Binder changes against a Sphingomonadales response regulator

The target is a response regulator from Sphingomonadales, or possibly one domain of it. Proteins of this family commonly relay signals in bacteria.

Target sequence: MSTHSISLLLVGIEGSEFRLAAEMARANGADVSTADTVDAALTHLRTHGADLVMIDICLDAISFLERMRSERLSAPVIACGIDAPARLAVAAIHAGARDYLPLPPEAELIAAAIQTFANRMAAPIEIEALVGHTVADVERELILQTLERCHGNRTSASTILGISVRTMRNKLRTFIEAGIPVSPAA

The starting binder is a 68-residue minibinder made of three helices.

Starting binder sequence: ESLVDRYVRRADAIPRDFDLGTYGKLVFPLMRRRFRRALARAKSESEKERLARNYFRESILLAARAQQ

Predicted structure:
Amino acid sequence: MSTHSISLLLVGIEGSEFRLAAEMARANGADVSTADTVDAALTHLRTHGADLVMIDICLDAISFLERMRSERLSAPVIACGIDAPARLAVAAIHAGARDYLPLPPEAELIAAAIQTFANRMAAPIEIEALVGHTVADVERELILQTLERCHGNRTSASTILGISVRTMRNKLRTFIEAGIPVSPAA
Amino acid sequence: ESLVDRYVRRADAIPRDFDLGTYGKLVFPLMRRRFRRALARAKSESEKERLARNYFRESILLAARAQQ
């Protein structure tokens, strides 16, 4: 009988937070391997591959991601950390990380990462940040808040949003017809 | 400083510390509103910590996307 366990490579210095992450991943059916350096992780990827990689952002995760790209190693990578500076986390995403997971680990986020990235979900990462909102809800809030910043000036708001003034007026008409309050024209 | 307060403070600093662009500046308040509503409903400190960490995570993702 074959198992369909997801192979996870966990790249980090042994510590209680990474041990907990490994335990949670195993509880969700992942086959967990570990590496405590970037070089060891790359060696593992060359020889065994992985369905998902989680790397401590403080282990030079940006260099790891760049070396994976140059070697054409295509496993999805999630950057993890307890107290990583925000600038480092953003840079990891720019370097190719699919997500950032703050530690301590949460079973639900670990399970979601295993399901989402190992199962190759189609949705881009920004859709996940907007979970719980329809596209129409986001569009409406964008328009109304821009208009508020512009003190009701439709022309200025349209310029900021990158849409025509006609499109702005049509959108605002739709909101008014739906009973949504709209700032007076400036 | 509690873990919740720490993550909230760090997430709230993202719009100041990064140029989110026009769309990011408008989307961030939606994320914050959703987080604050969920936080108000949370029944345990553990749930509040989870929500705060995720709010920080989402703020990072928004900042990263806005600068690409």
């Amino acid at each position: 009988m074959s198992t369909h366990s997801i192979s996870l490579l966990l790249v980090g210095i042994e510590g209680s937070e990474f041990r907990l992450a490994a335990e949670m991943a195993r509880a969700n059916g992942a086959d967990v391997s570990t590496a405590d350096t970037v070089d060891a992780a790359l060696t593992h990827l060359r020889t065994h591959g992985a369905d998902l990689v989680m790397i401590d952002i403080c282990l030079d995760a940006i260099s790891f991601l760049e070396r994976m790209r140059s070697e054409r190693l295509s496993a999805p990578v999630i950057a993890c950390g307890i107290d990583a500076p925000a600038r480092l986390a953003v840079a990891a995403i720019h370097a190719g990380a699919r997500d950032y997971l703050p530690l301590p680990p949460e079973a639900e986020l670990i399970a979601a990462a295993i399901q989402t990235f190992a199962n190759r979900m189609a949705a881009p990462i920004e859709i996940e940040a907007l979970v719980g909102h329809t596209v129409a809800d986001v569009e409406r809030e964008l328009i109304l808040q821009t208009l508020e910043r512009c003190h009701g000036n439709r022309t200025s708001a349209s310029t900021i949003l990158g849409i025509s003034v006609r499109t702005m007026r049509n959108k605002l008409r739709t909101f008014i017809e739906a009973g949504i309050p709209v700032s007076p024209a400036a | 400083e509690s873990l919740v307060d720490r993550y909230v403070r760090r997430a709230d600093a993202i719009p100041r510390d990064f140029d989110l662009g026009t769309y990011g500046k408008l989307v961030f308040p939606l994320m914050r509103r959703r987080f604050r509503r969920a936080l108000a409903r949370a029944k345990s400190e553990s749930e509040k910590e989870r929500l705060a960490r995720n709010y920080f995570r989402e703020s990072i993702l928004l900042a990263a996307r806005a600068q690409q």

The binder sits against a mixed surface of the target. A greasy strip on one target helix (A86, A89, V90, I93) lies beside a strand (Y100 to P102), and acidic residues (D83, D99, E106, E126) surround them. At the start, binder helix 1 reached this surface through R6, Y7 and R10, the loop after it through F18, and helix 3 through a long row from R50 to Q67. Helix 2 added little beyond L26, which packed on the target's L142.

Structures and binding effects alike are computed here; nothing was measured, and whether any of these designs binds is unknown. Each step changed the current lead, and the result replaced it only if predicted to bind more tightly.

Step 1. The changes were R50Q and I60M, both in binder helix 3. R50 lay against the target's E106, while I60 packed on A86, A89 and V90. The pair is predicted to bind much more weakly, so the start remained the current lead. Q50 still touched E106, but M60 traded A86 for Y100 and the pose shifted, costing Y7 its contacts with P102 and L103. Methionine's longer, more flexible chain may fit the strip less well than isoleucine, though the two changes were not separated.

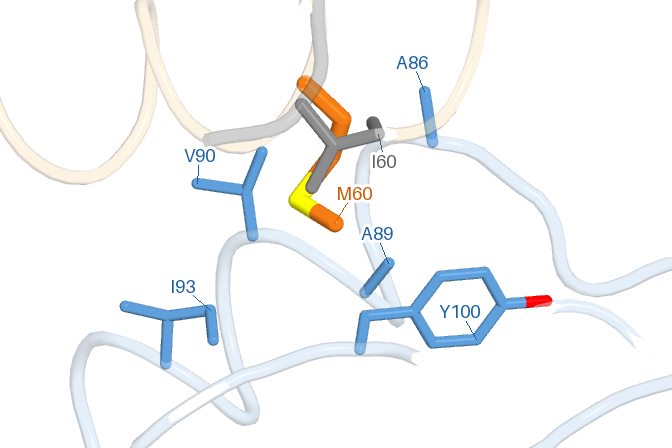
Close-up of I60M, with the old binder laid onto the new pose: old side chain gray, new one orange, and target residues A86, A89, V90, I93 and Y100 blue. Each close-up shows one of several predicted models, with close polar atoms joined by dashes; the text counts only contacts that most of the models share.

Step 2. Y23F in helix 2 was combined with L61P in helix 3. Y23 had no lasting contact with the target; L61 packed on the target's I93 and I125. This version is predicted to bind much more weakly, and the current lead was kept. P61 only grazed I93 and D99, and F23 only brushed I127. Proline fits poorly inside a helix, which probably makes L61P the more disruptive change, but this pairing cannot prove it.

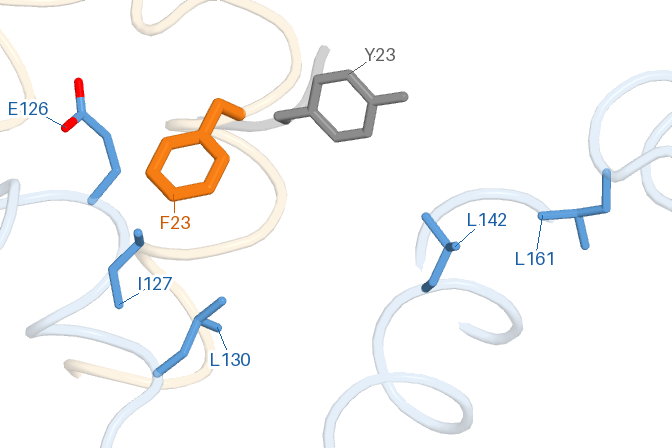
Close-up of Y23F near target residues E126, I127, L130, L142 and L161.

Step 3. Two neighbors near the end of helix 3 were changed: A64P and R65G. A64 packed on the target's I93 and its backbone hydrogen-bonded to H94, while R65 formed a salt bridge with E126. The double change is predicted to bind much more weakly, leaving the current lead in place. The model could not place the binder reliably, so no new contacts can be read. Proline and glycine both tend to disturb helices, a plausible shared cause.

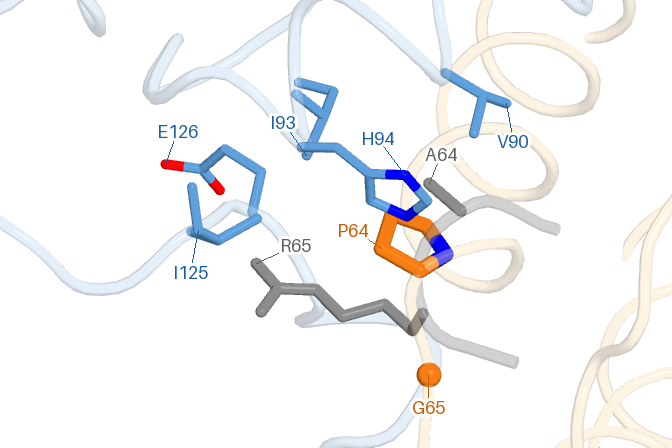
Close-up of A64P and R65G near target residues V90, I93, H94, I125 and E126.

Step 4. I14W in helix 1 came with R65H in helix 3. I14 only skimmed the target's A86, and R65 held its salt bridge with E126. The new version is predicted to bind more weakly, and the current lead stood. W14 did pack on A86 and V90, but I60 lost A86 and H65 merely grazed I127. The lost salt bridge may have outweighed the added aromatic surface.

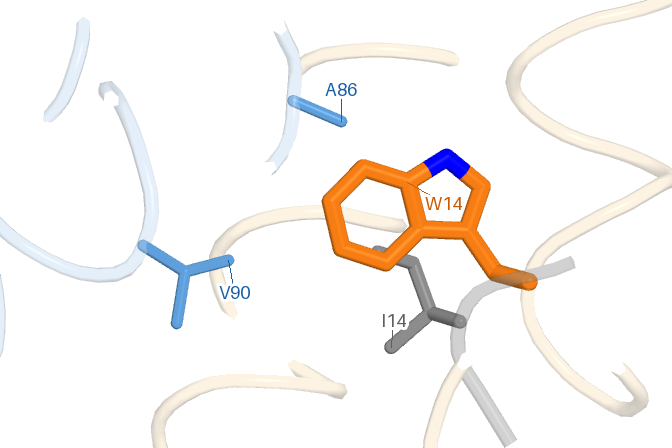
Close-up of I14W near target residues A86 and V90.

Step 5. V27I in helix 2 was paired with E58L in helix 3. V27 made no steady contact, and E58 just touched the target's E128. Together they are predicted to bind more tightly, and this version became the current lead. I27 now packed on the target's V138, and R10 gained packing on D83, while L58 had no steady partner. Isoleucine's extra carbon may account for the V138 contact; how much each change contributed is unresolved.

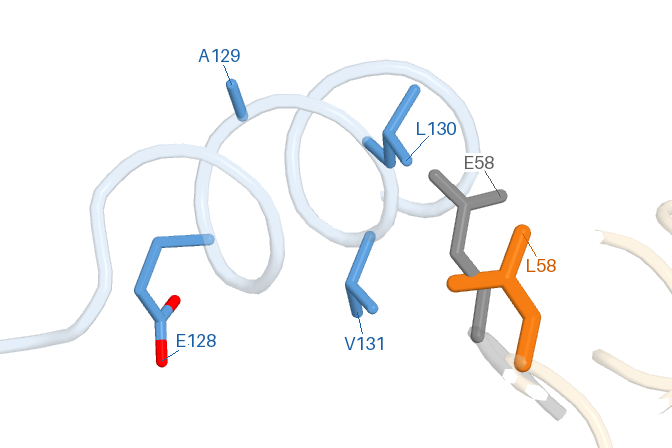
Close-up of E58L near target residues E128, A129, L130 and V131.

Step 6. The changes were F18Y, in the loop after helix 1, and N54V in helix 3. F18 packed on the target's A86, R87 and V90; N54 lightly touched L109. The current lead held its place, since the new version is predicted to bind much more weakly. Y18 kept V90 and hydrogen-bonded to the backbone of R87, but no longer packed on A86. The pose also moved, and N54's light contact was gone. Tyrosine's hydroxyl may suit this greasy pocket poorly, though N54V could share the blame.

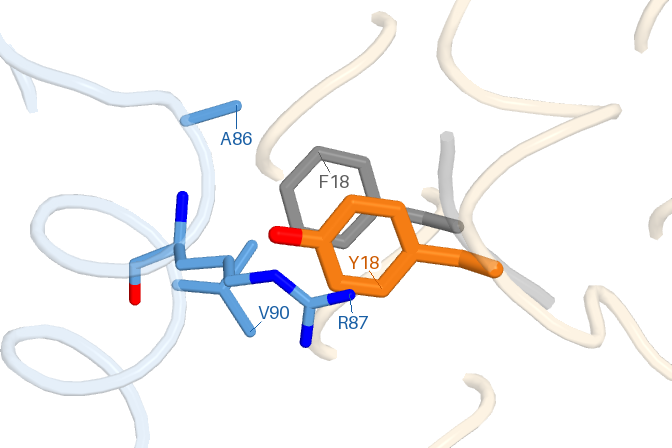
Close-up of F18Y near target residues A86, R87 and V90.

Step 7. M31T in helix 2 was tried with R65L in helix 3. M31 skimmed the target's V138, and R65, after the pose shift of step 5, had no settled partner. The pair is predicted to bind more weakly, so it was not carried forward. T31 still skimmed V138, and L65 gained packing on V135. The contacts alone do not explain the loss; giving up a positive charge near an acidic surface is one possibility.

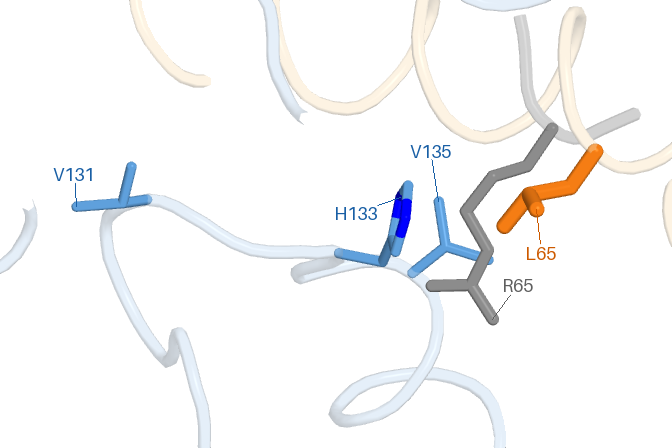
Close-up of R65L near target residues V131, H133 and V135.

Step 8. F18Y returned, this time with R50H in helix 3. F18 filled the same spot by A86, R87 and V90, and R50 lay against the target's E106. The combination is predicted to bind more weakly, and the current lead did not change. Y18 again held V90 and the backbone of R87 but lost its packing on A86, while H50 stayed on E106. The repeated loss of greasy contact fits a preference for phenylalanine, although R50H may also have contributed.

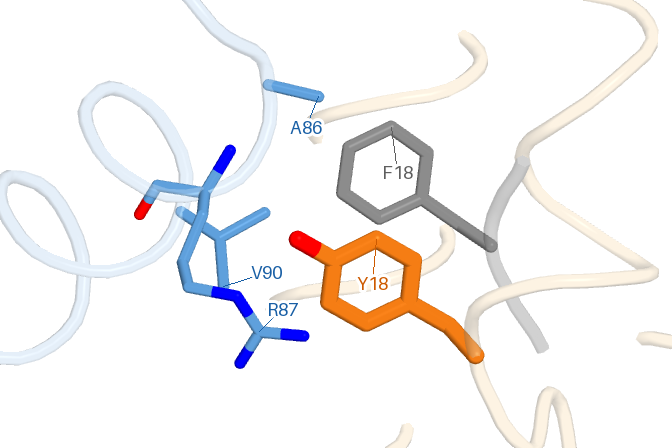
Close-up of F18Y, in the version that also carries R50H, near target residues A86, R87 and V90.

Step 9. L30F in helix 2 was joined by Q67T at the end of helix 3. L30 scarcely reached the target's V138, and Q67 packed on H94. This pair is predicted to bind more tightly, giving a new current lead. F30 packed on V138, E141, L142 and Q145, T67 hydrogen-bonded to H94, and R65 formed a salt bridge with E139. The larger aromatic ring probably let helix 2 cover more of the target, but Q67T was not tested apart from it.

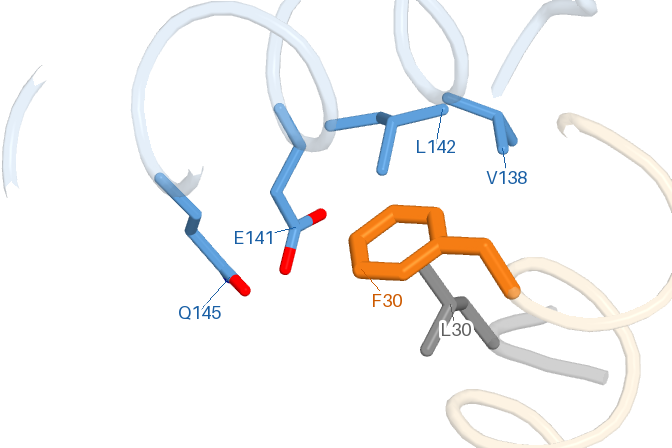
Close-up of L30F near target residues V138, E141, L142 and Q145.

Step 10. Helix 3 received R57K and I60E. R57 formed a salt bridge with the target's D99 and packed on Y100 and P102; I60 packed on A86, A89, V90 and Y100. The result is predicted to bind much more weakly, and the current lead was retained. No dependable pose emerged, so the new contacts are unknown. A charged glutamate in a greasy strip is a likely problem, but R57K came with it.

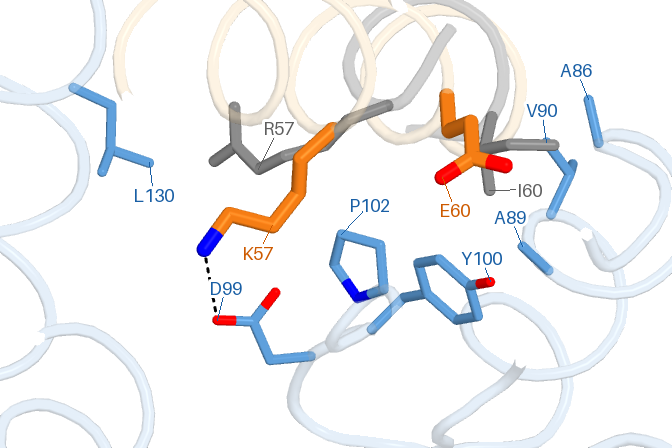
Close-up of R57K and I60E near target residues A86, A89, V90, D99, Y100, P102 and L130.

Step 11. The changes were P29D in helix 2 and R53A in helix 3. P29 touched nothing steadily. R53 was busy: it packed on the target's P102 and E106, bridged to E106, and hydrogen-bonded to the backbone of P104. This version is predicted to bind more tightly and became the current lead. A53 only skimmed P102 and L109, while R50 gained packing on E108 and N54 on L109. The contacts do not clearly explain the gain, nor which change produced it.

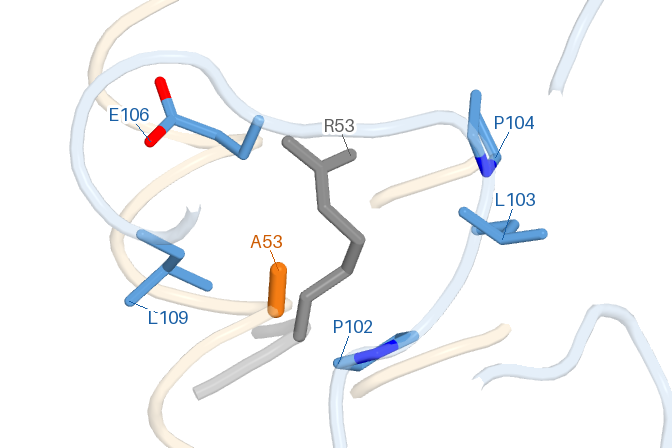
Close-up of R53A near target residues P102, L103, P104, E106 and L109.

Step 12. L61F in helix 3 was combined with Q68M in the tail. L61 packed on the target's I93 and D99, and Q68 on H94. The result is predicted to bind more weakly and was set aside. F61 kept both partners, but M68 just grazed H94, and Y7, N54 and R57 each lost a contact elsewhere. The bulkier ring may have upset its surroundings, though either change could be responsible.

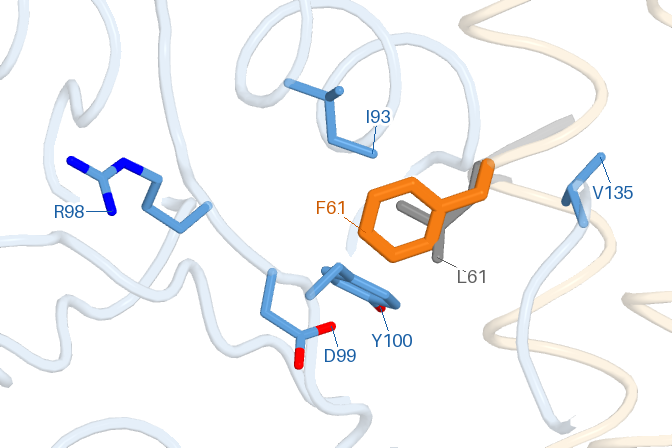
Close-up of L61F near target residues I93, R98, D99, Y100 and V135.

Step 13. Adjacent alanines in helix 3 were changed: A63V and A64H. A63 lightly met the target's V90; A64 packed on V90 and I93, with its backbone hydrogen-bonded to H94. The pair is predicted to bind much more weakly, so the current lead remained. V63 packed on V90, and H64 packed on I93 and H94 and hydrogen-bonded to H94, but the backbone bond of residue 64 disappeared. The larger side chains may crowd a close approach.

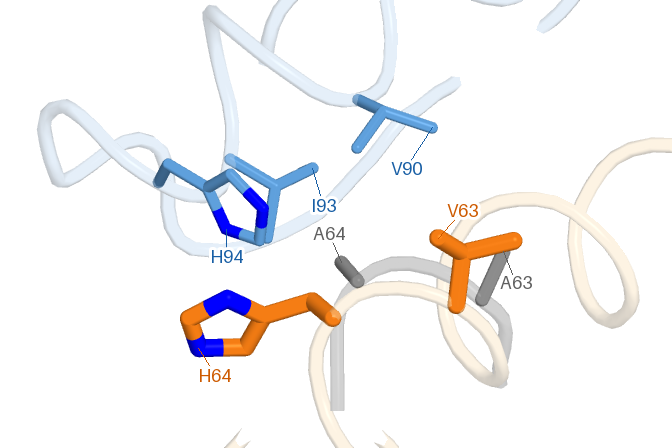
Close-up of A64H and A63V near target residues V90, I93 and H94.

Step 14. L3F in helix 1 accompanied I27V in helix 2. L3 packed on the target's P104, and I27 on E139. The pair is predicted to bind more weakly, and the current lead stayed. F3 still packed on P104, while V27 kept E139 and added L142. No contact was seen to be lost, so the contacts leave the result unexplained.

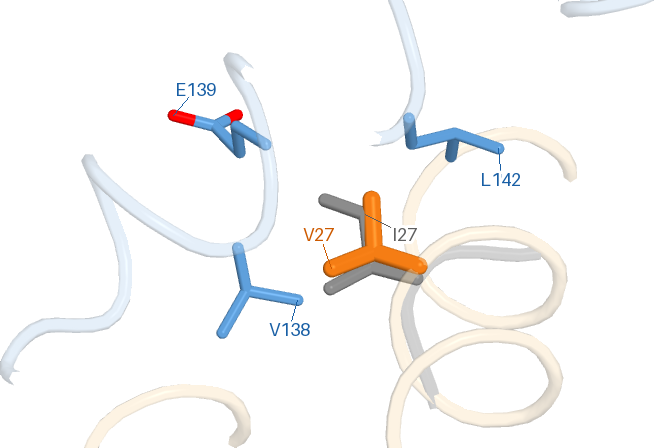
Close-up of I27V near target residues V138, E139 and L142.

Step 15. R10Q in helix 1 was made with I60V in helix 3. R10 packed on the target's D83 and hydrogen-bonded to the backbone of A84; I60 packed on A86, A89 and Y100. Again the new version is predicted to bind more weakly, with no change of lead. Q10 only skimmed A84 and A86, and V60 packed on A89 and V90 without A86 or Y100. Losing R10's positive charge beside D83 may matter, as may valine's smaller size.

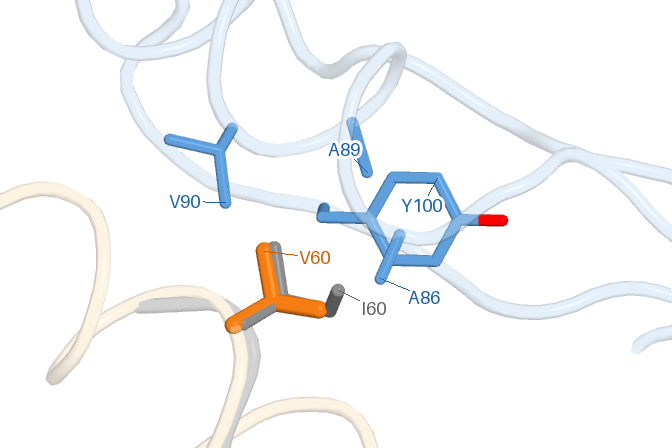
Close-up of I60V near target residues A86, A89, V90 and Y100.

Step 16. F18N in the loop was paired with A64V in helix 3. F18 packed on the target's A86, R87 and V90; A64 packed on V90 and I93, its backbone bonded to H94. The version is predicted to bind much more weakly, and the current lead stood. N18 found no steady partner, and V64 kept its packing but not the backbone bond. Small, polar asparagine cannot replace phenylalanine's greasy surface, a likely part of the loss.

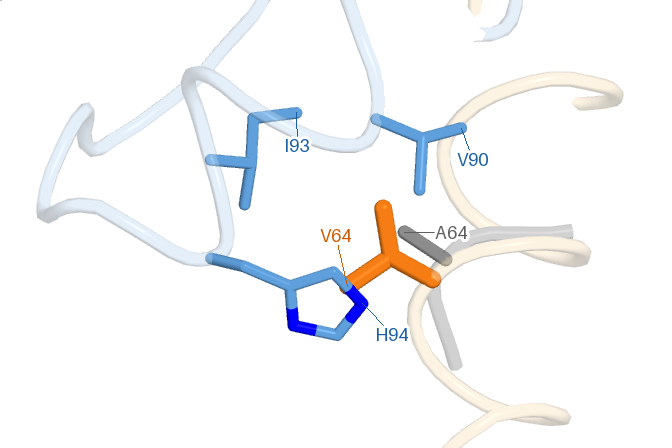
Close-up of A64V near target residues V90, I93 and H94.

The overall best design is therefore the lead from step 11, which carries V27I, P29D, L30F, R53A, E58L and Q67T. It is predicted to bind much more tightly than the start.

Final binder sequence: ESLVDRYVRRADAIPRDFDLGTYGKLIFDFMRRRFRRALARAKSESEKERLAANYFRLSILLAARATQ

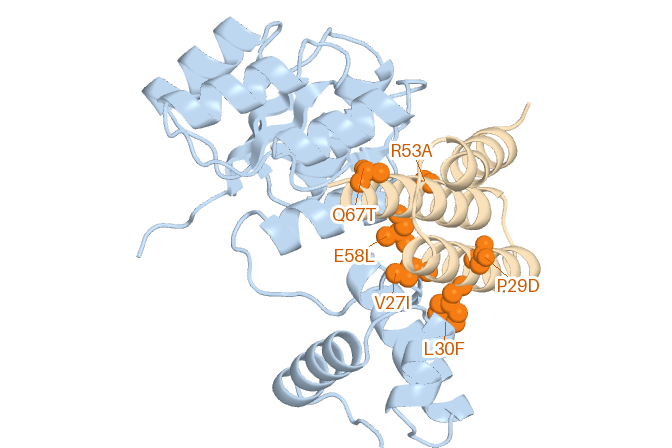
The whole final complex, with the target pale blue, the binder pale orange, and the side chains that differ from the start shown as orange spheres.

What the predictions favor for this target is a greasy center with positive charge around it. F18 should stay aromatic and free of a hydroxyl: tyrosine and asparagine both accompanied weaker predictions. I60 suits the strip around A86 and A89, where methionine, valine and glutamate all came with predicted losses. Position 64 favors small alanine, since proline, histidine and valine each came with a weaker prediction, and L61 is best left as leucine. In helix 2, a large aromatic at position 30 reaches V138 and L142, and isoleucine at 27 seems a sound choice.

Around that center, arginines at 10, 50, 57 and 65 face acidic target residues, and replacing any of them came with a weaker prediction. Arginine is not wanted everywhere, however: R53A was part of a predicted improvement despite giving up a salt bridge. The things to avoid are proline within helix 3, charge or added polarity in the greasy strip, and bulk at position 64. Because every step paired two changes, these remain leanings rather than proof for any single residue.